Review of a nanobody series against a DUF4041 domain-containing protein

Asp100 is the residue to notice first on this target, a DUF4041 domain-containing protein from Micromonosporaceae. It is an acid on a helix whose exposed face is otherwise lined with very small residues: Ala99, Gly103, Ala106, Ala107 and Ala110, with Asp96 and Lys104 close by. A second helical stretch brings Glu122, His125, Arg126, Val129 and Lys130, and a loop adds Arg119, Ile120 and Ala121. The site therefore offers shallow apolar ground with charges scattered around it.

Target sequence: MVTEETALLQEAGAYQYRHPLSDAVAYQSQLSRLQDQIKAMTRKDGGAVKAAIGWTVNGSAAEGRAMVRDFSKLMLRAYNAEADNLVRGLKPYKLDSAADRLGKVAATIAKLGKTMDIRIAEEYHRLRVKELEPHRRLPGEGS

The binder is a nanobody, and residues in both chains are numbered sequentially, not by an antibody scheme.

Starting binder sequence: DVQLQASGGGSVQAGGSLRLSCVASQNVDDFYTVGWYRQVPGSQRERVALISYLVPEYAGSVEGRFTISRDNAKNSIYLQMNNLKPEDSAVYYCRAFNGNEYWGQGTQVTVSS

Predicted complex (target, then binder):
């Protein structure tokens, strides 16, 4: 039986992590392990996004849980979209680093989600930043 | 605009410790990312440590020995450097990002054998 908390985390985990890897990556085994950890966290309850427990709407716990689930899913999707764009290396950012851009998204989510205590899980953020920094793709592969 | 002032460098024997400080002219809570970088002459500047959002990250060569932190009450970013090695000798620069990128002027760290 799937509970509402489990359904929230299953929908958050339904985001299918897909890394557009280059065969030229020098640390293939380390990257593969990191990506497995990222995938595992997106499937785990509370793995990628954290949120309030016991939130209510007009006294309804069920409506409260639904609201938290829906906003958490939306905010996690926004975060993952930026992370995936950065992994793809669509454009080198001379003035911005990947850590800067993803850090801004995480901070923005925490600010907007403050009322429901929605924020990206710190360990998930760490893994997504680590995915970007040590393995800066060589420009031009696959393009 | 935002100014970063780095200090705390100096000379120390291998195995020693130093604490670098970086004072910002505006509230450090406004930065999405803060960090420390280092450079030896003739090499590219390398990242030593950063805090992205709330999450510290370290270069492998310093992990377990260095700790980045910030103190919002003092508008400061710190790098605690323990068990220093001669290869840690460099000019250390603090960096902050709030949508724009800012750099400190650097502070020299010299570690003797």
């Amino acid at each position: 039986m799937v509970t509402e908390e489990t359904a929230l985390l299953q929908e958050a985990g339904a985001y299918q992590y897909r890394h557009p890897l280059s065969d030229a990556v020098a640390y293939q085994s380390q990257l593969s392990r990191l990506q497995d950890q990222i995938k595992a966290m997106t499937r785990k309850d509370g793995g990628a996004v954290k949120a309030a427990i016991g939130w209510t709407v007009n006294g309804s716990a069920a409506e409260g849980r639904a609201m938290v689930r829906d906003f958490s899913k939306l905010m996690l999707r926004a975060y993952n979209a930026e992370a995936d764009n950065l992994v793809r290396g669509l454009k080198p950012y001379k003035l911005d680093s990947a850590a800067d851009r993803l850090g801004k998204v995480a901070a923005t989510i925490a600010k907007l989600g403050k009322t429901m205590d929605i924020r990206i899980a710190e360990e998930y953020h760490r893994l997504r930043v680590k995915e970007l920094e040590p393995h800066r793709r060589l420009p031009g592969e696959g393009s | 605009d935002v100014q970063l002032q780095a200090s705390g460098g100096g000379s120390v024997q291998a195995g020693g410790s130093l604490r670098l400080s970086c004072v910002a002219s505006q509230n450090v809570d406004d930065f999405y990312t803060v960090g420390w970088y280092r450079q030896v002459p003739g090499s590219q500047r390398e990242r030593v440590a950063l805090i992205s959002y709330l999450v510290p990250e370290y270069a492998g060569s310093v992990e377990g020995r260095f700790t980045i932190s910030r103190d919002n009450a003092k508008n400061s970013i710190y790098l605690q450097m323990n068990n220093l090695k001669p290869e840690d000798s460099a000019v250390y620069y603090c960096r902050a990002f709030n949508g724009n990128e800012y750099w400190g002027q650097g502070t020299q760290v010299t570690v003797s054998s």

In the starting model, the binder's Thr33 (CDR1), Arg95 and Phe97 (both CDR3) met the target's Asp100. Tyr32 (CDR1) covered Lys104 and Ala107. From CDR2, Leu50 lay on Ala99, Ser52 hydrogen-bonded with Ala99 and His125, Tyr53 spread over the alanines, and Leu54 and Val55 reached Glu122. Arg47, in the framework, paired with Glu133. Every structure and every binding outcome below was computed, not measured, and any of them may be mistaken.

The first candidate carried three swaps, L54F/R95L/F97L. Leu54 had rested against the target's Glu122, Arg95 had formed a salt bridge with Asp100, and Phe97 had packed against that same acid. With L54F/R95L/F97L in place, predicted binding was far weaker than for the incumbent, which stayed. The model gave no trustworthy placement for any of the three new side chains. Losing a positive charge beside an acid may have hurt, but the swaps came together and cannot be judged apart.

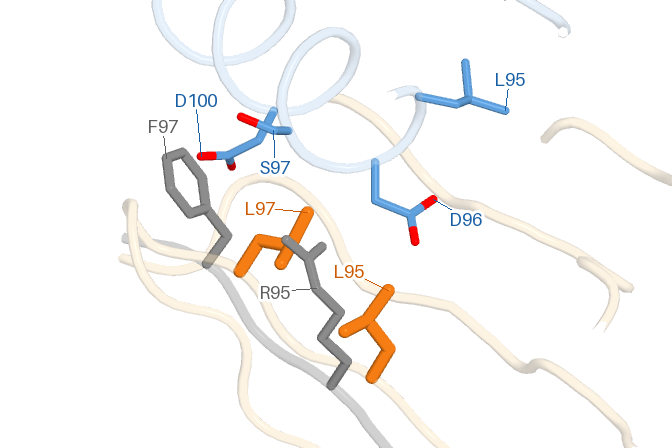
Close-up of F97L and R95L, with the old side chains in gray, the new ones in orange and the target's Leu95, Asp96, Ser97 and Asp100 in blue. Only one of the repeated predictions is pictured each time, with dashes for its possible hydrogen bonds; the text counts only contacts that most of the models share.

Next came Y53N, in the middle of CDR2. Tyr53 had covered the target's Ala106, Ala107 and Ala110 and touched His125. Y53N was predicted to make a worse binder, and the incumbent was kept. Asn53 reached only Ala106, and contacts from Thr33, Ser52 and Leu54 thinned as well. The likely reason is size: a short polar side chain cannot cover the patch of alanines that the tyrosine ring did.

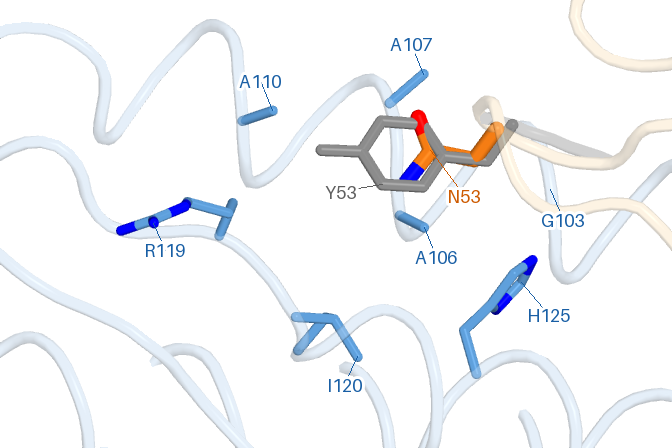
Close-up of Y53N, with the target's Gly103, Ala106, Ala107, Ala110, Arg119, Ile120 and His125.

The following candidate was L50Y, at the start of CDR2, where Leu50 had packed against the target's Ala99. The complex between the target and the L50Y variant was predicted to bind more tightly than the incumbent, so Tyr50 was carried forward. The new side chain still rested on Ala99, and no other contact was seen to change. A larger aromatic surface over a small alanine is a plausible reason for the gain.

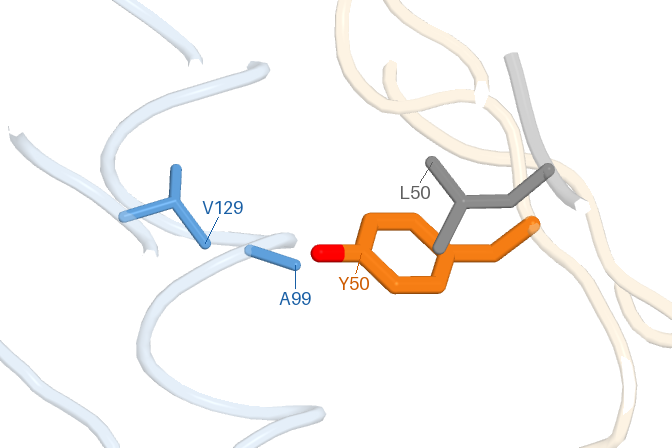
Close-up of L50Y, with the target's Ala99 and Val129.

E57F then addressed the far end of CDR2. Glu57 had formed a salt bridge with the target's Arg126 and packed along it. Introducing E57F gave a predicted improvement in binding, and Phe57 joined Tyr50 in the incumbent. The ring lay over Arg126 and also reached Val129, while Arg47 lost its packing on the target's Leu95. The added apolar contact probably outweighed the lost charge pair.

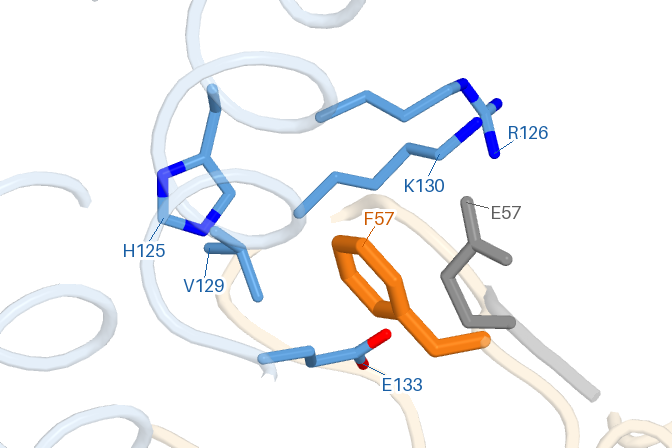
Close-up of E57F, with the target's His125, Arg126, Val129, Lys130 and Glu133.

G99D was tried in CDR3, where Gly99 had made no steady contact with the target. With G99D in place, binding was predicted to be about the same as for the incumbent, which was retained. Asp99 did form a salt bridge with the target's Lys104. One reading is that a charge pair near solvent repaid little more than it cost to strip water from both partners.

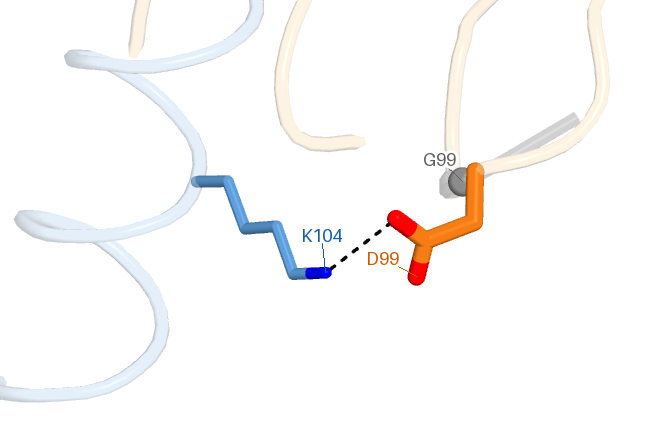
Close-up of G99D, with the target's Lys104.

S52Y replaced a small CDR2 residue. Ser52 had hydrogen-bonded to the target's His125 through both its backbone and its side chain. S52Y was predicted to be a far worse binder, and the incumbent stood. No reliable placement emerged for Tyr52, so there are no new contacts to read. Sheer bulk is the likeliest trouble, since a tyrosine needs much more room than a serine.

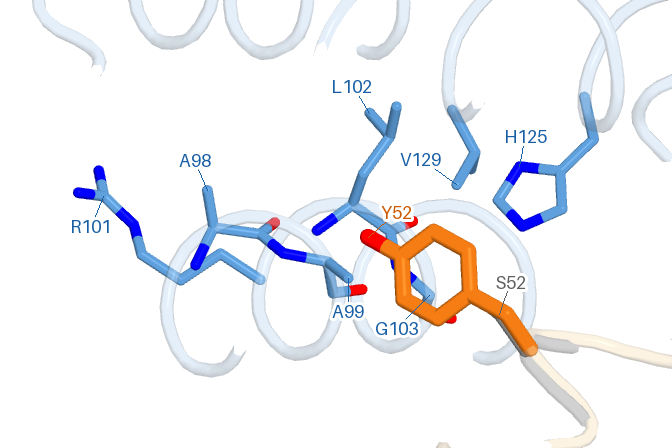
Close-up of S52Y, the variant laid onto the earlier design's pose, with the target's Ala98, Ala99, Arg101, Leu102, Gly103, His125 and Val129.

V55I was a much smaller change, also in CDR2. Val55 had packed against the target's Glu122, His125 and Arg126. The complex between the target and the V55I variant was predicted to bind less tightly than the incumbent, which went forward unchanged. Ile55 touched the same three residues, so the contacts do not explain the drop. The extra carbon may simply have fitted poorly.

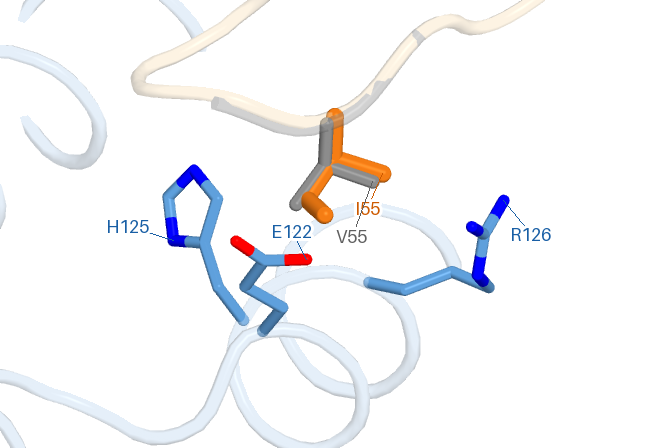
Close-up of V55I, with the target's Glu122, His125 and Arg126.

L54K returned to position 54 alone, where Leu54 had packed against the target's Glu122. Introducing L54K produced no predicted shift in binding, and Leu54 stayed in the incumbent. Lys54 still lay against Glu122, though the model showed no salt bridge between them. With the old contact essentially preserved, a flat result is unsurprising.

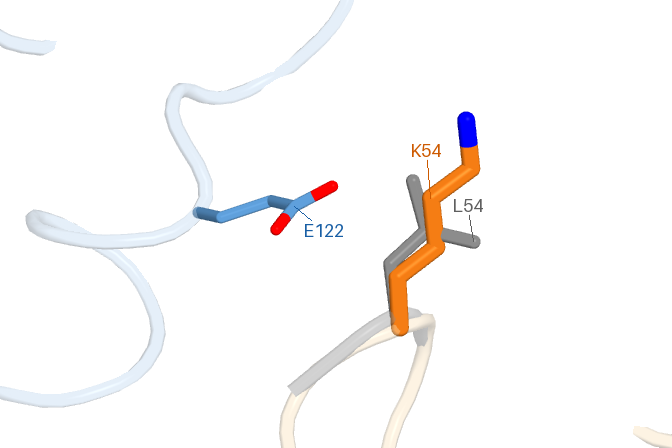
Close-up of L54K, with the target's Glu122.

F97Y added a hydroxyl to the CDR3 ring that had packed against the target's Asp100. With F97Y in place, predicted binding was about the same as for the incumbent, which was not replaced. Tyr97 kept the packing on Asp100 and formed no hydrogen bond with it in the model. The aromatic ring is common to both versions and probably does most of the work here.

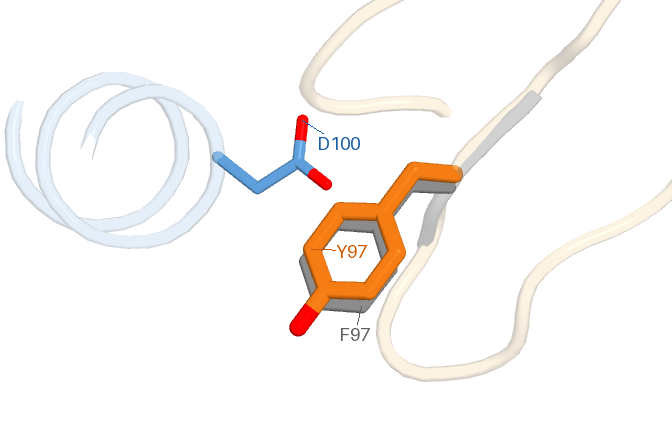
Close-up of F97Y, with the target's Asp100.

Y32D changed CDR1, where Tyr32 had covered the target's Lys104 and Ala107. Y32D was predicted to be a worse binder, and the incumbent held its place. Asp32 gained a salt bridge with Lys104 but no longer touched Ala107. The new charge pair apparently did not make up for the lost aromatic surface.

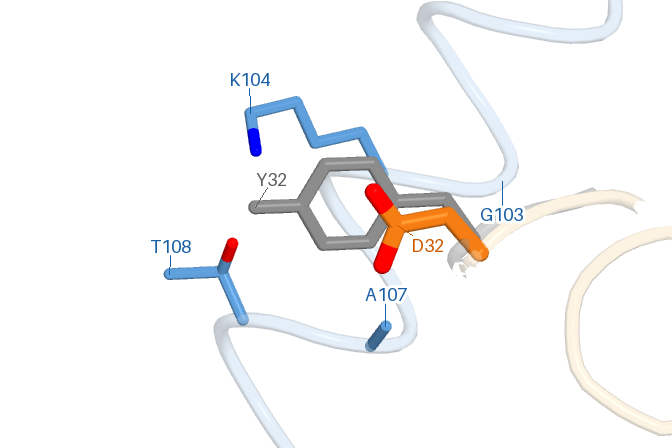
Close-up of Y32D, with the target's Gly103, Lys104, Ala107 and Thr108.

L54R put the other long basic side chain at position 54, again in place of the leucine lying on the target's Glu122. The complex between the target and the L54R variant was predicted to bind as tightly as the incumbent, with no reason to switch. Arg54 kept the contact with Glu122 but came close to the target's Arg119, a like charge. Attraction to one and repulsion from the other may roughly have cancelled.

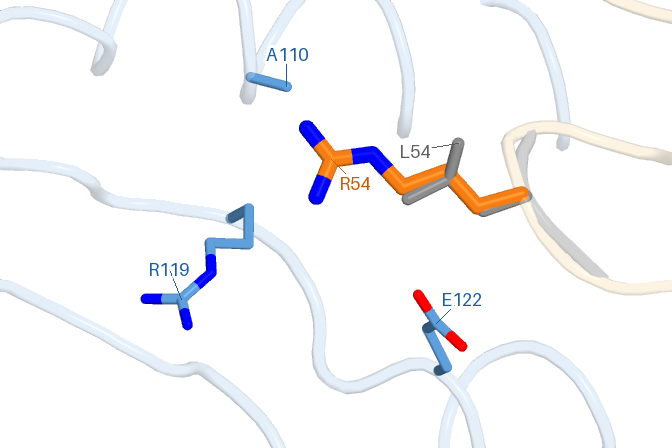
Close-up of L54R, with the target's Ala110, Arg119 and Glu122.

Another triple followed, V34I/L54N/R95Y. Val34, in CDR1, had no steady contact with the target; Leu54 packed against Glu122; Arg95 held its salt bridge with Asp100. Introducing V34I/L54N/R95Y gave a predicted improvement in binding, and all three swaps were carried forward. Asn54 hydrogen-bonded to Glu122 and Tyr95 to Asp100, while Ile34 still touched nothing steadily. Arg47 now paired with Asp100, and Tyr53 gained packing on Ile120 and a hydrogen bond to its backbone. Some contacts from Ser52, Tyr53 and Val55 to His125 and Ala110 were lost. The new polar contacts with the two acids may have helped, but the swaps were not separated, so none can claim the gain.

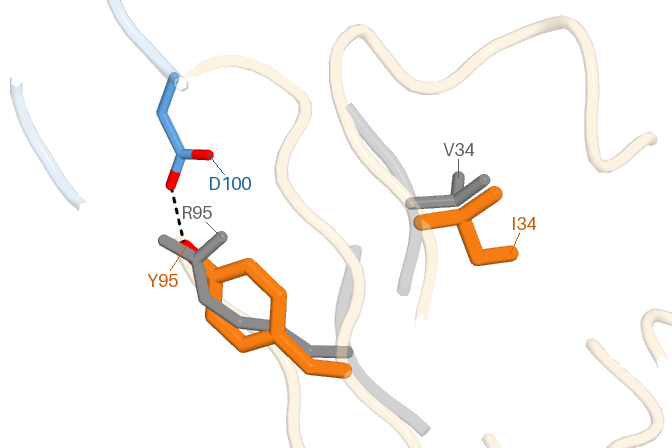
Close-up of R95Y and V34I, with the target's Asp100.

Y50N tested the tyrosine brought in earlier, which lay on the target's Ala99. With Y50N in place, binding was predicted to be far weaker than for the incumbent, which remained. Asn50 had no steady contact with the target, and Arg47 lost its salt bridge with Asp100. The loss of aromatic surface over Ala99 is the simplest explanation.

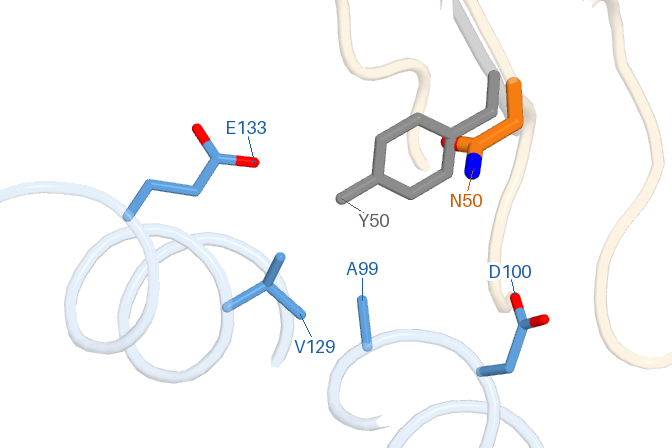
Close-up of Y50N, with the target's Ala99, Asp100, Val129 and Glu133.

A59H lay just beyond the main CDR2 contacts, where Ala59 had no steady contact with the target. A59H brought no predicted change in binding, and Ala59 was kept. His59 only grazed the target's Arg136, and so glancing a contact would be expected to add little.

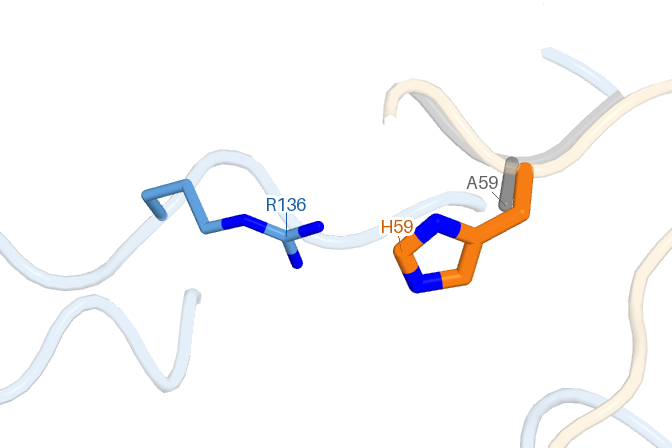
Close-up of A59H, with the target's Arg136.

Y50D put an acid where Tyr50 had packed on the target's Ala99. The complex between the target and the Y50D variant was predicted to bind far less tightly than the incumbent, which was left as it was. Asp50 could not be placed with any confidence. A small, charged side chain is probably a poor substitute for an aromatic ring against an alanine.

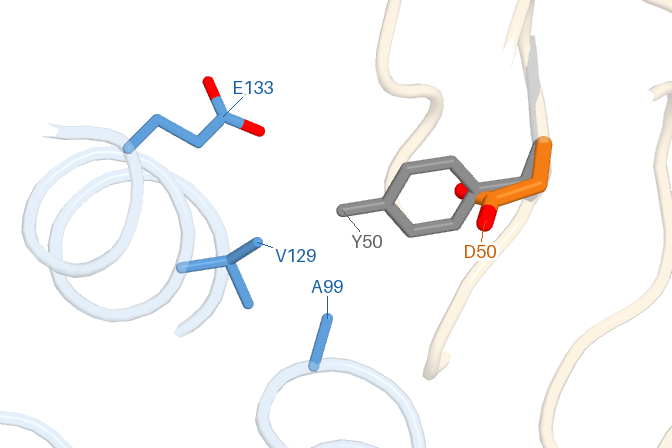
Close-up of Y50D, the variant laid onto the earlier design's pose, with the target's Ala99, Val129 and Glu133.

The best design overall was therefore the one carrying V34I, L50Y, L54N, E57F and R95Y, predicted to bind far better than the starting nanobody.

Final binder sequence: DVQLQASGGGSVQAGGSLRLSCVASQNVDDFYTIGWYRQVPGSQRERVAYISYNVPFYAGSVEGRFTISRDNAKNSIYLQMNNLKPEDSAVYYCYAFNGNEYWGQGTQVTVSS

In its model, Arg47 formed salt bridges with the target's Asp96 and Asp100, and the framework's Tyr37 hydrogen-bonded to Asp96. Phe57 extended over Arg126, Val129 and Lys130. One blemish remained: Glu101, in CDR3, sat near Asp100, acid against acid.

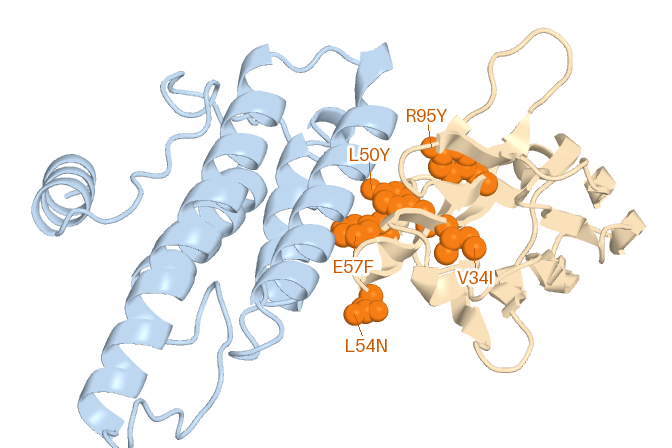
The whole final complex, with the target in pale blue, the binder in pale orange and the side chains that differ from the start as orange spheres.

For this target, the predictions favor aromatic side chains over the small and apolar parts of the site. Position 50 calls for tyrosine on Ala99: leucine was weaker, and asparagine and aspartate were far weaker. Tyr53 and Tyr32 are best kept over the alanines, as the shorter polar or acidic replacements tried there cost predicted binding, even when one gained a salt bridge. Position 57 favors phenylalanine over the glutamate that paired with Arg126. At 97, either phenylalanine or tyrosine serves; leucine appeared only in a failed triple, so its own effect is unknown.

Tight spots need restraint. Position 52 favors serine over tyrosine, and 55 favors valine over even the slightly larger isoleucine. Position 54, facing Glu122, is forgiving: leucine, lysine and arginine were predicted to be equivalent, and asparagine came in with a successful group. At 95, facing Asp100, tyrosine arrived in that same group and leucine in the failed one, which hints at a polar partner for the acid without proving it. Above all, the predictions advise against giving up buried surface for a new charge pair, and against expecting much from contacts at the rim, such as those tried at 59 and 99.